# Fitting a nanobody to a DUF433 protein

How does a binder grip a surface where greasy side chains lie among charged ones? It has to cover the hydrophobic patches closely while leaving each charge either a partner or access to water. A largely helical site on a bacterial DUF433 domain-containing protein poses this problem.

The target sequence is: MGEAIANLEHKYVTVGKDREAFIRGTRVKVKNLIIHYKSGMPIEEILEGFPNIAPAQLFDALSYYHDNQQEIEASIRRDDLKEIKKEFKLELQLDGTLKRR

The starting nanobody is: EVQLVESGGGLVQAGGSLGLSCSASGLIFSTSIMGWYRQAPGKQREFVARINPLGGTKYADTVKGRFTISRDNAKNTVYLQMNSLKPEDTAVYYCSSTYYQGVEYWGQGTLVTVSS

Modelled complex:
Amino acid sequence: MGEAIANLEHKYVTVGKDREAFIRGTRVKVKNLIIHYKSGMPIEEILEGFPNIAPAQLFDALSYYHDNQQEIEASIRRDDLKEIKKEFKLELQLDGTLKRR
Amino acid sequence: EVQLVESGGGLVQAGGSLGLSCSASGLIFSTSIMGWYRQAPGKQREFVARINPLGGTKYADTVKGRFTISRDNAKNTVYLQMNSLKPEDTAVYYCSSTYYQGVEYWGQGTLVTVSS
């Protein structure tokens, strides 16, 4: 359990395995909330999309992000690279018909 | 690398319907805000509709109740269903994508002409 290692200034955030931050008691990753926020989504729309997340939890996640900005942004960048690689692999599998042709 | 390709434009009679689609590639579609804008001759480009990655939608007042935006993340495609079309809906319709930190991409547009 990562609560003893977590930043005590953010009571709704817990840090789990691999230093991933979550909203305490949920499977919602802080960086997923941050991605939507930084994409320009209004707070209200984020809350509508995560009905099990209360406003206090979202604002605590935003506060946590600003205290840990470099680490979270690096994690988001790593996820984006993995998604690009998945897209590439999927297209190569579809293009496997090109190898037959 | 990033491409947004609109299709479905054409000529339609007033009162008719038309469906537009936009295929996206080279971007993280599932977490992008997708949208439609339009530009009539001699006018500024204006917002039509947007859909966020969580399914929430927003519409310009001039199209509410007539247009429906939707998305299919498995196909990396966003759609605009346009019903009860009016001559004032005549415009070039552009697909847009907004991602993390406000990075914005645009398609080349598809022409919709609504005749009276």
């Amino acid at each position: 359990m990562g609560e003893a290692i977590a930043n005590l200034e953010h009571k709704y955030v817990t840090v789990g395995k691999d230093r991933e931050a979550f909203i305490r008691g949920t499977r919602v990753k802080v960086k997923n909330l941050i991605i939507h926020y930084k994409s320009g989504m209004p707070i209200e729309e984020i809350l509508e999309g995560f009905p099990n997340i209360a406003p206090a939890q979202l604002f605590d996640a935003l506060s946590y992000y600003h205290d840990n900005q470099q680490e979270i942004e690096a994690s988001i960048r790593r996820d984006d690279l993995k998604e690009i690689k998945k897209e590439f692999k999927l297209e190569l599998q579809l293009d496997g018909t090109l190898k037959r042709r | 690398e990033v491409q947004l390709v609109e299709s479905g434009g054409g000529l339609v009679q007033a009162g008719g319907s038309l469906g537009l689609s936009c295929s996206a590639s080279g971007l993280i579609f599932s977490t992008s805000i997708m949208g439609w804008y339009r530009q009539a001759p001699g006018k500024q480009r204006e917002f039509v509709a947007r859909i966020n990655p969580l399914g929430g939608t927003k519409y310009a007042d001039t199209v509410k109740g007539r247009f429906t935006i939707s998305r299919d993340n498995a196909k990396n495609t966003v759609y605009l269903q346009m019903n009860s079309l009016k001559p004032e809906d005549t415009a070039v319709y552009y697909c847009s994508s907004t991602y993390y930190q406000g990075v914005e991409y645009w398609g080349q547009g598809t022409l919709v002409t609504v005749s009276s």

Every structure and outcome here is computed, and none comes from a binding measurement. Numbering runs sequentially along each chain and follows no antibody scheme. Each variant is made from the incumbent, the best design so far.

## The binding loops around target His36, Lys38 and Ser39

Binder Ile33, in CDR1, rests on target Ser39, while Tyr100, in CDR3, lies against target Lys38 and Ile76 and has a backbone hydrogen bond with Ser39. What do I33Y and Y100D do together? They are predicted to weaken binding greatly, and no reliable pose emerges. Added bulk at 33 or a lost ring at 100 could be responsible.

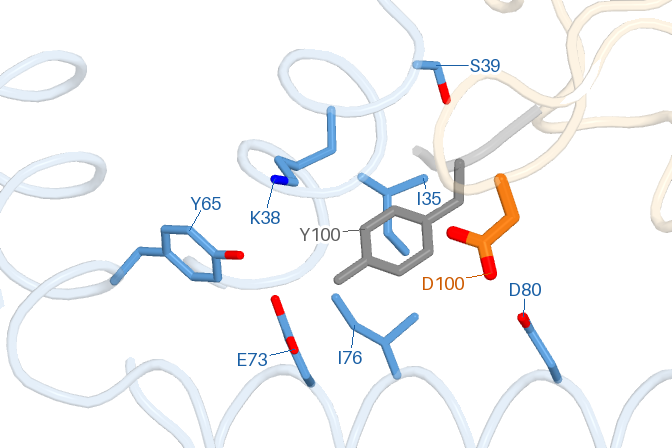
Y100D is overlaid on the earlier pose near target Lys38 and Ile76, with the old side chain gray, the new one orange and target residues blue. Each close-up shows one of several predicted models, with close polar atoms joined by dashes; the text counts only contacts that most of the models share.

In CDR2, binder Pro53 sits against target His36 and Met41. How does P53F fare? It is expected to hurt badly, leaving the binder's placement uncertain. Proline may both shape the loop and fit a space too small for phenylalanine.

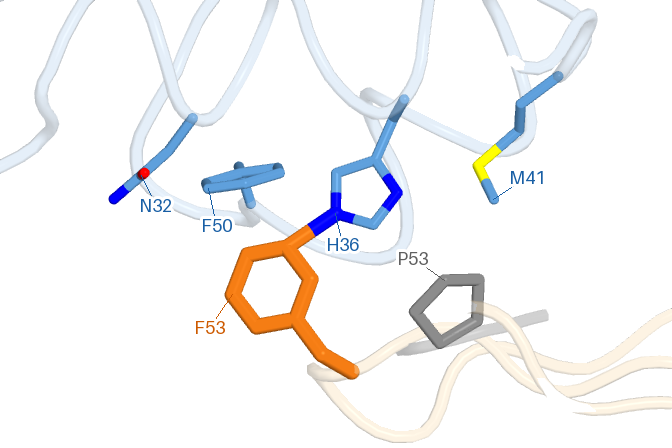
P53F is shown beside target His36 and Met41.

Binder Thr98 only grazes target Ser39, so what comes of T98L? Binding is predicted to diminish sharply, with no dependable pose. So slight a contact explains little, but the loop may need a compact side chain here.

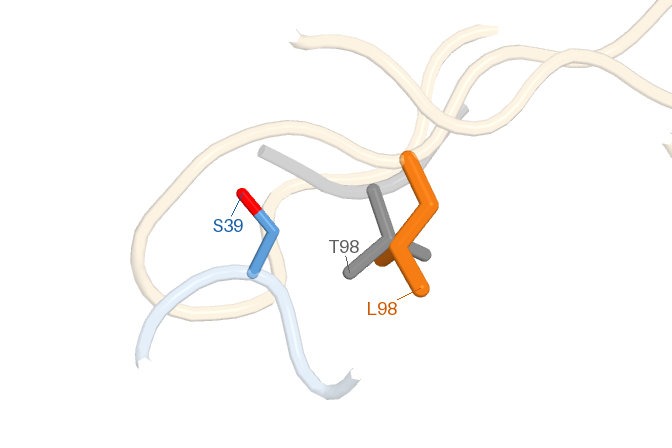
T98L is shown beside target Ser39.

Binder Gln101 hydrogen-bonds to target Lys38, backbone to backbone. What about Q101R? It is predicted to impair binding, though less severely than the preceding edits. The pose is unresolved, and repulsion between arginine and Lys38 is one possible cause.

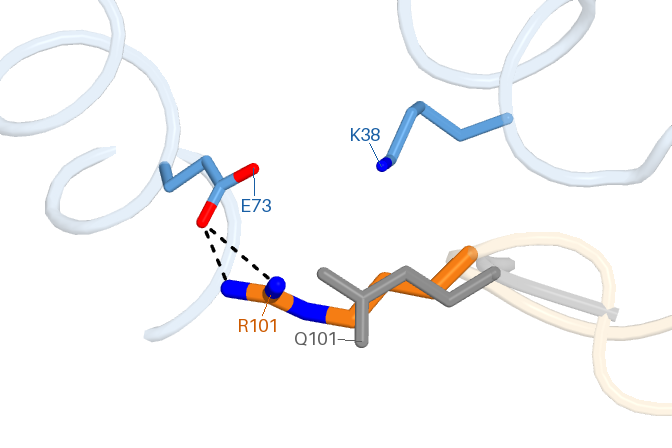
Q101R appears with target Lys38 and Glu73.

Binder Tyr99 leans on target Asp80 and hydrogen-bonds to it. What follows from Y99P? It is expected to hurt greatly, and no clear pose remains. Proline removes both ring and hydroxyl and constrains the backbone, any of which could matter.

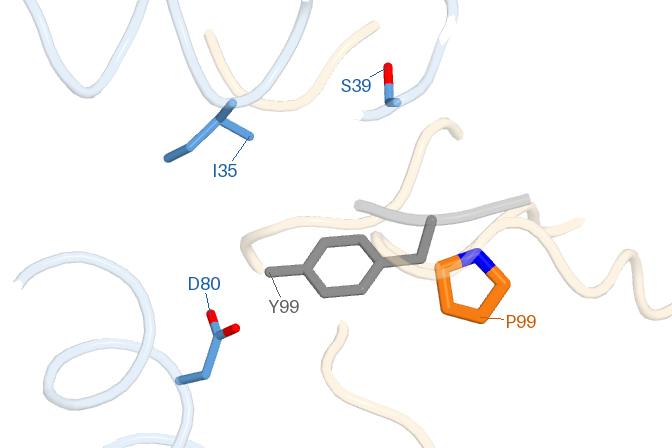
Y99P appears with target Ile35 and Asp80.

Binder Leu54 covers target His36, Met41, Gly49 and Phe50, while Tyr100 covers target Lys38 and Ile76. How do L54M and Y100L compare? The pair is predicted to weaken binding severely, without a settled pose. Both replacements are hydrophobic, which suggests that shape matters too.

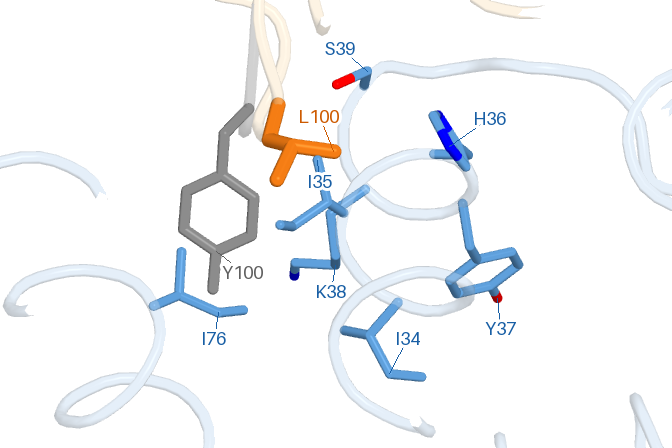
Y100L is overlaid on the earlier pose near target Lys38 and Ile76.

Binder Tyr100 and Gln101 both meet target Lys38. What if Y100F is combined with Q101S? Binding is predicted to diminish greatly, and the complex is poorly defined. Either the missing hydroxyl or the shorter side chain at 101 might be the cause.

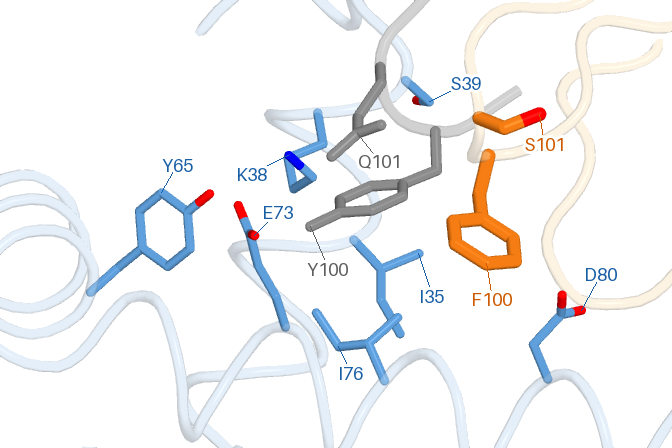
Y100F and Q101S are shown near target Lys38, Glu73 and Ile76.

Return to binder Leu54, on the target's Met41 and Phe50 patch, and Tyr100, on its Lys38 and Ile76. What do L54F and Y100F bring? They are predicted to strengthen binding, and this variant becomes the incumbent.

Phe54 keeps leucine's partners, while Phe100 adds target Glu73 but lacks the backbone bond to Ser39. Elsewhere, binder Thr31 now meets target His36, and binder Gln101 hydrogen-bonds to Glu73. A flat ring at 54 plausibly fits well beside the rings of His36 and Phe50, although this variant alone cannot divide the credit.

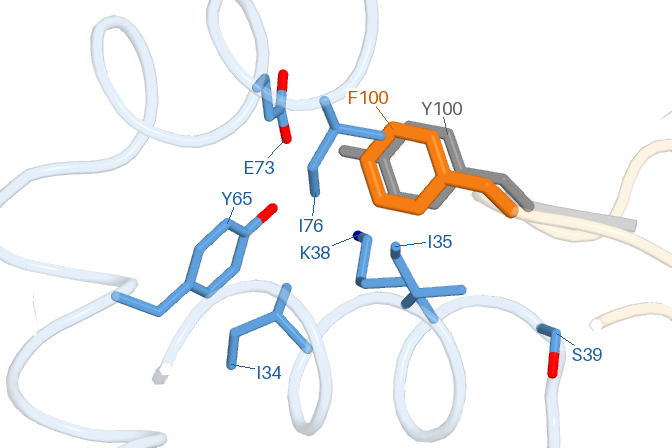
Y100F is shown among target Lys38, Glu73 and Ile76.

With binder Phe54 on that patch, what happens when F54L restores leucine and Phe100 stays? The reversal is predicted to impair binding greatly. Leu54 no longer reaches target Met41, and binder Thr31 loses target His36. This isolates position 54: in this background the ring matters, probably because it covers more of the patch.

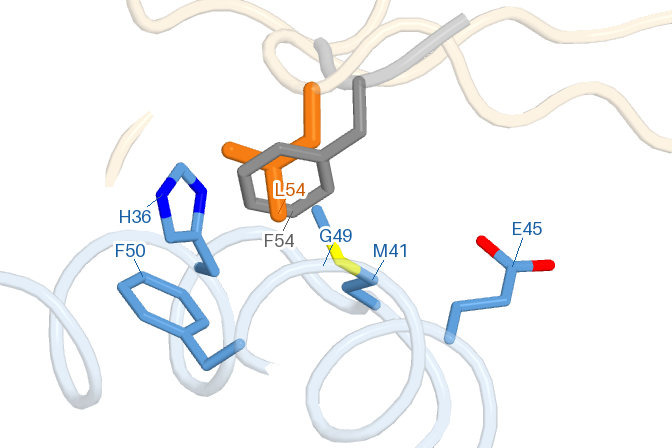
F54L is shown against target His36, Met41 and Phe50.

## Around the target's acidic side chains

Binder Arg50 forms a salt bridge with target Glu45, next to the patch under Phe54. What do R50T and F54G do? They are expected to hurt severely, and no trustworthy pose results. Losing the charge pair, the ring or both is the likely reason.

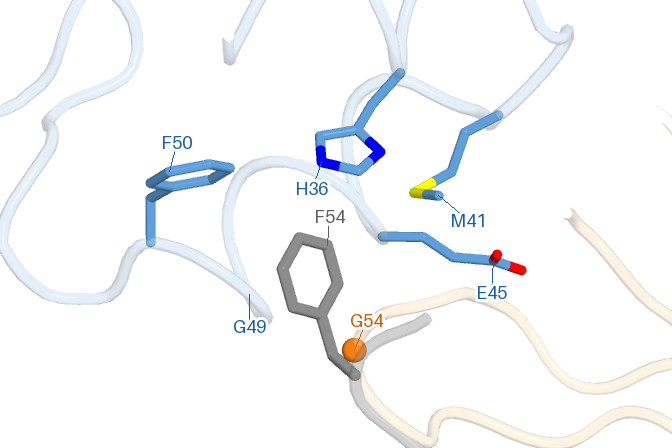
F54G is overlaid on the earlier pose near target Met41, Glu45 and Phe50.

Binder Leu27 brushes target Glu87, and binder Gly102 shares a backbone hydrogen bond with target Lys38. How do L27Q and G102R fare? Binding is predicted to weaken greatly.

Gln27 lightly touches target Glu83 and Glu87, Arg102 forms a salt bridge with target Asp80, and Phe100 regains its bond to Ser39. However, the backbone bond from 102 to Lys38 is gone. Glycine may permit a backbone shape worth more than the new charge pair, though L27Q could share the blame.

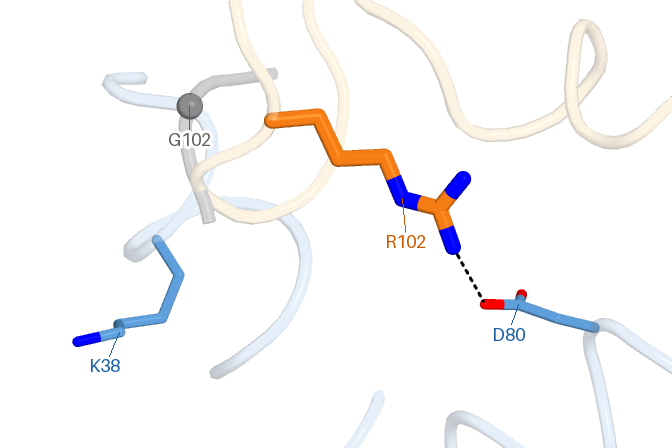
G102R appears with target Lys38 and Asp80.

What does R50G do by itself, at the binder residue paired with target Glu45? It is predicted to diminish binding steeply, leaving the pose uncertain. The salt bridge probably helps anchor CDR2, though glycine may also loosen the local structure.

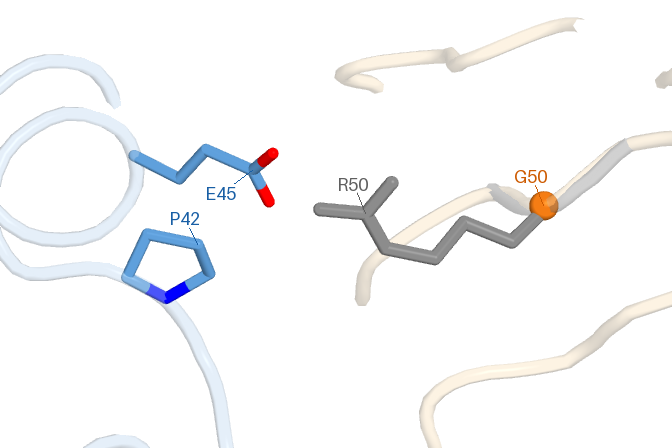
R50G is overlaid on the earlier pose near target Pro42 and Glu45.

Binder Gly26 skims target Glu87, and Tyr99 now rests on target Ile35 as well as bonding to Asp80. What comes of G26A with Y99D? The pair is expected to hurt greatly, with no reliable placement. An aspartate facing Asp80 should be repelled, but its effect is not isolated here.

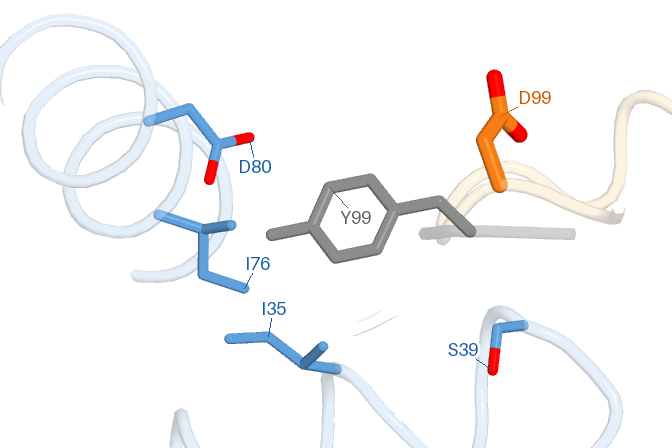
Y99D is shown near target Ile35 and Asp80.

Binder Phe54 covers target Met41, and Gly102 holds the backbone of target Lys38. What if F54L accompanies G102R? This is predicted to impair binding severely, and the pose is unresolved. F54L was costly alone, so the share due to arginine is unknown.

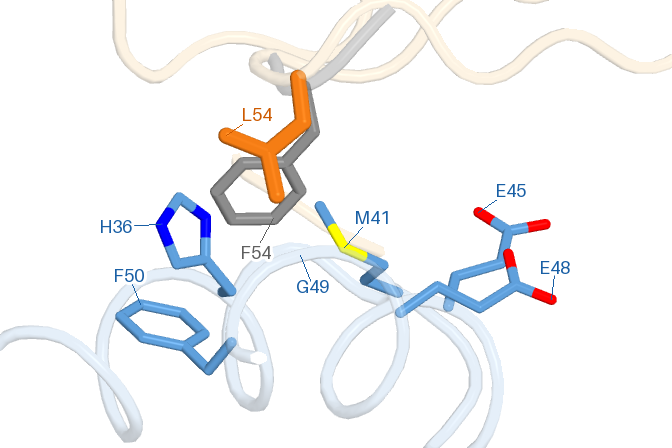
F54L is overlaid on the earlier pose near target His36, Met41 and Phe50.

And F54L with Y99I, which replace the binder's rings on target Met41 and on target Ile35 and Asp80? Again binding is predicted to weaken greatly, with no clear pose. Isoleucine's side chain cannot hydrogen-bond to Asp80, which may add to the cost of losing Phe54.

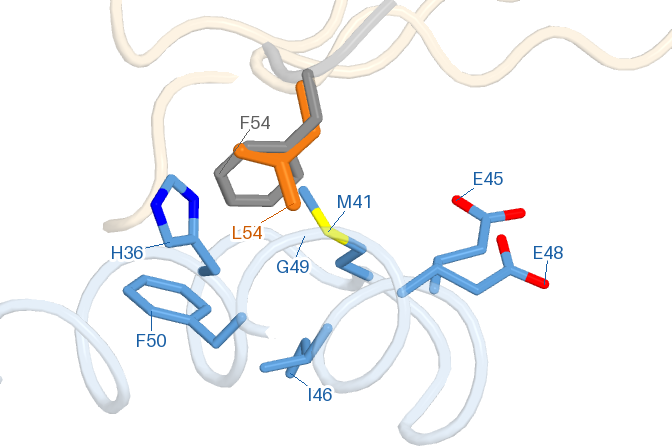
F54L is laid onto the earlier pose beside target Met41, Gly49 and Phe50.

## CDR1 and CDR3 near target Ile35 and Ile84

Binder Thr31 lies against target His36. What does T31K do? It is predicted to boost binding and joins the incumbent. Lys31 makes only glancing contact with target Ile35 and His36, while binder Phe100 recovers its backbone bond to target Ser39. Lysine gains no salt bridge, so the benefit may be indirect.

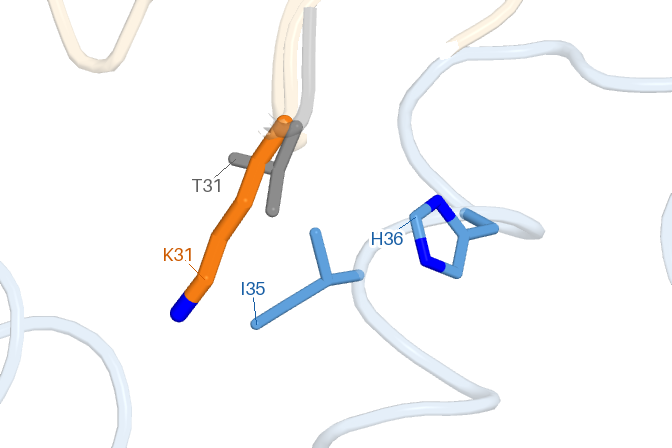
T31K is shown beside target Ile35 and His36.

Binder Tyr99 presses on target Ile35 and Asp80 and hydrogen-bonds to the latter. How does Y99F, which removes just the hydroxyl, fare? It is predicted to diminish binding sharply. The ring keeps both neighbours, but the bond to Asp80 disappears, as does Phe100's bond to Ser39. The hydroxyl probably gives a partly covered carboxylate the partner it needs.

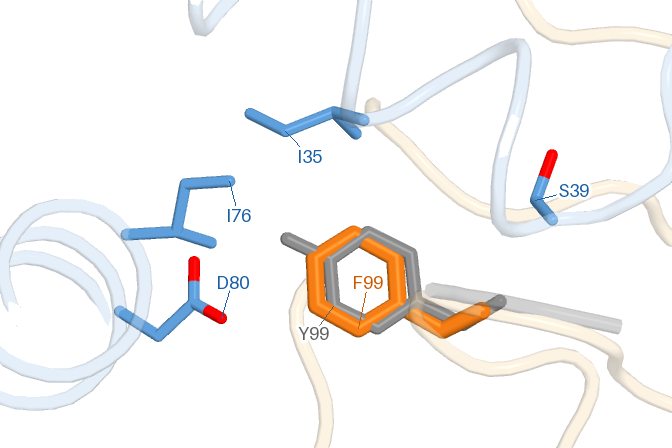
Y99F is shown with target Ile35, Ser39 and Asp80.

Binder Leu27 now has no steady contact, and Thr98 still grazes target Ser39. What do L27I and T98V do together? They are predicted to improve binding, and both are carried forward. Ile27 just reaches target Glu87 and Val98 just reaches Ser39, so these contacts do not explain the gain. Unlike the leucine tried at 98, valine keeps threonine's size and branching, which may suit the loop, but neither edit is tested alone.

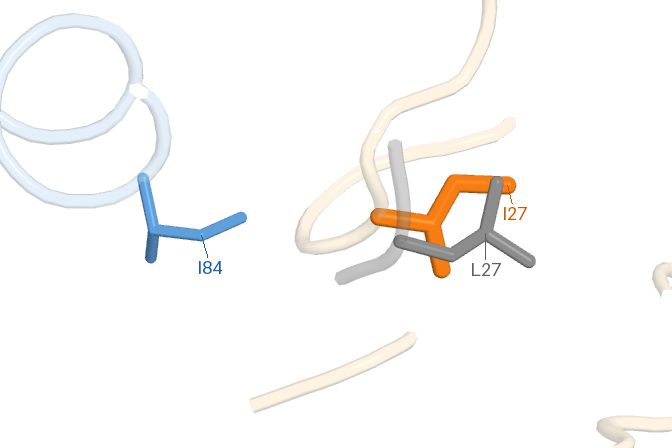
L27I is shown near target Ile84.

Binder Ile28 lies along target Asp80, Glu83 and Ile84, and Phe54 covers the Met41 patch. What follows from I28Q with F54S? They are expected to hurt greatly, and no dependable pose remains. Both swap a hydrophobic side chain for a polar one, probably giving up close packing.

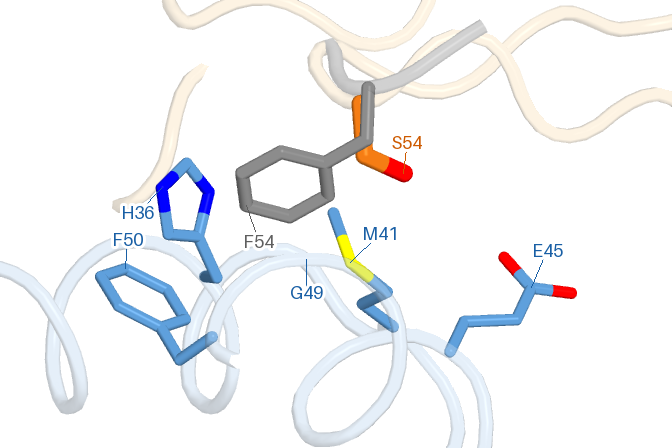
F54S is overlaid on the earlier pose near target His36, Met41 and Phe50.

## The whole interface

The best design carries L27I, T31K, L54F, T98V and Y100F. Together they are predicted to strengthen binding greatly over the start, with a confidently modelled interface.

Its sequence is: EVQLVESGGGLVQAGGSLGLSCSASGIIFSKSIMGWYRQAPGKQREFVARINPFGGTKYADTVKGRFTISRDNAKNTVYLQMNSLKPEDTAVYYCSSVYFQGVEYWGQGTLVTVSS

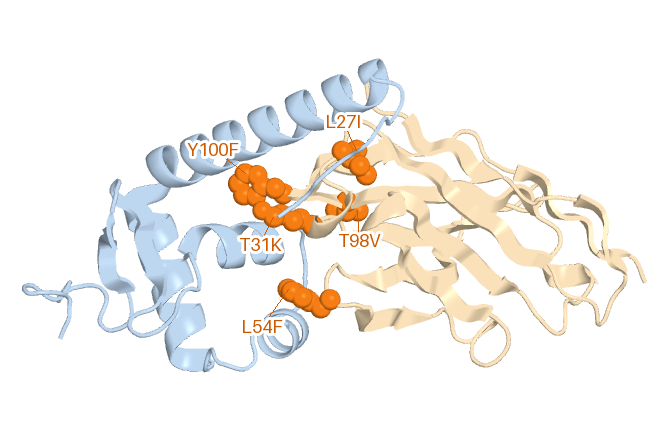
The final complex shows the target in pale blue, the binder in pale orange and the side chains that differ from the start as orange spheres.

What, then, does this target want? In the binder's CDR2, the predictions favor a compact Pro53 and an aromatic Phe54 over target His36 and Met41, with Arg50 and Asn52 as polar partners for target Glu45. In CDR3 they favor Tyr99, with its hydroxyl on target Asp80, and a ring at 100 against target Lys38 and Ile76. Binder Gln101 and Gly102 hold the Lys38 backbone, and Gln101 also bonds to target Glu73 and Arg77.

In CDR1, the favored design keeps hydrophobic Ile28 against target Ile84 and Ile33 against target Ser39 and Met41, and lays Lys31 on target Ile35. The predictions argue against shrinking binder residue 54, enlarging 53 or 98, losing Arg50 or the Tyr99 hydroxyl, and placing arginine at 101 or, less certainly, at 102.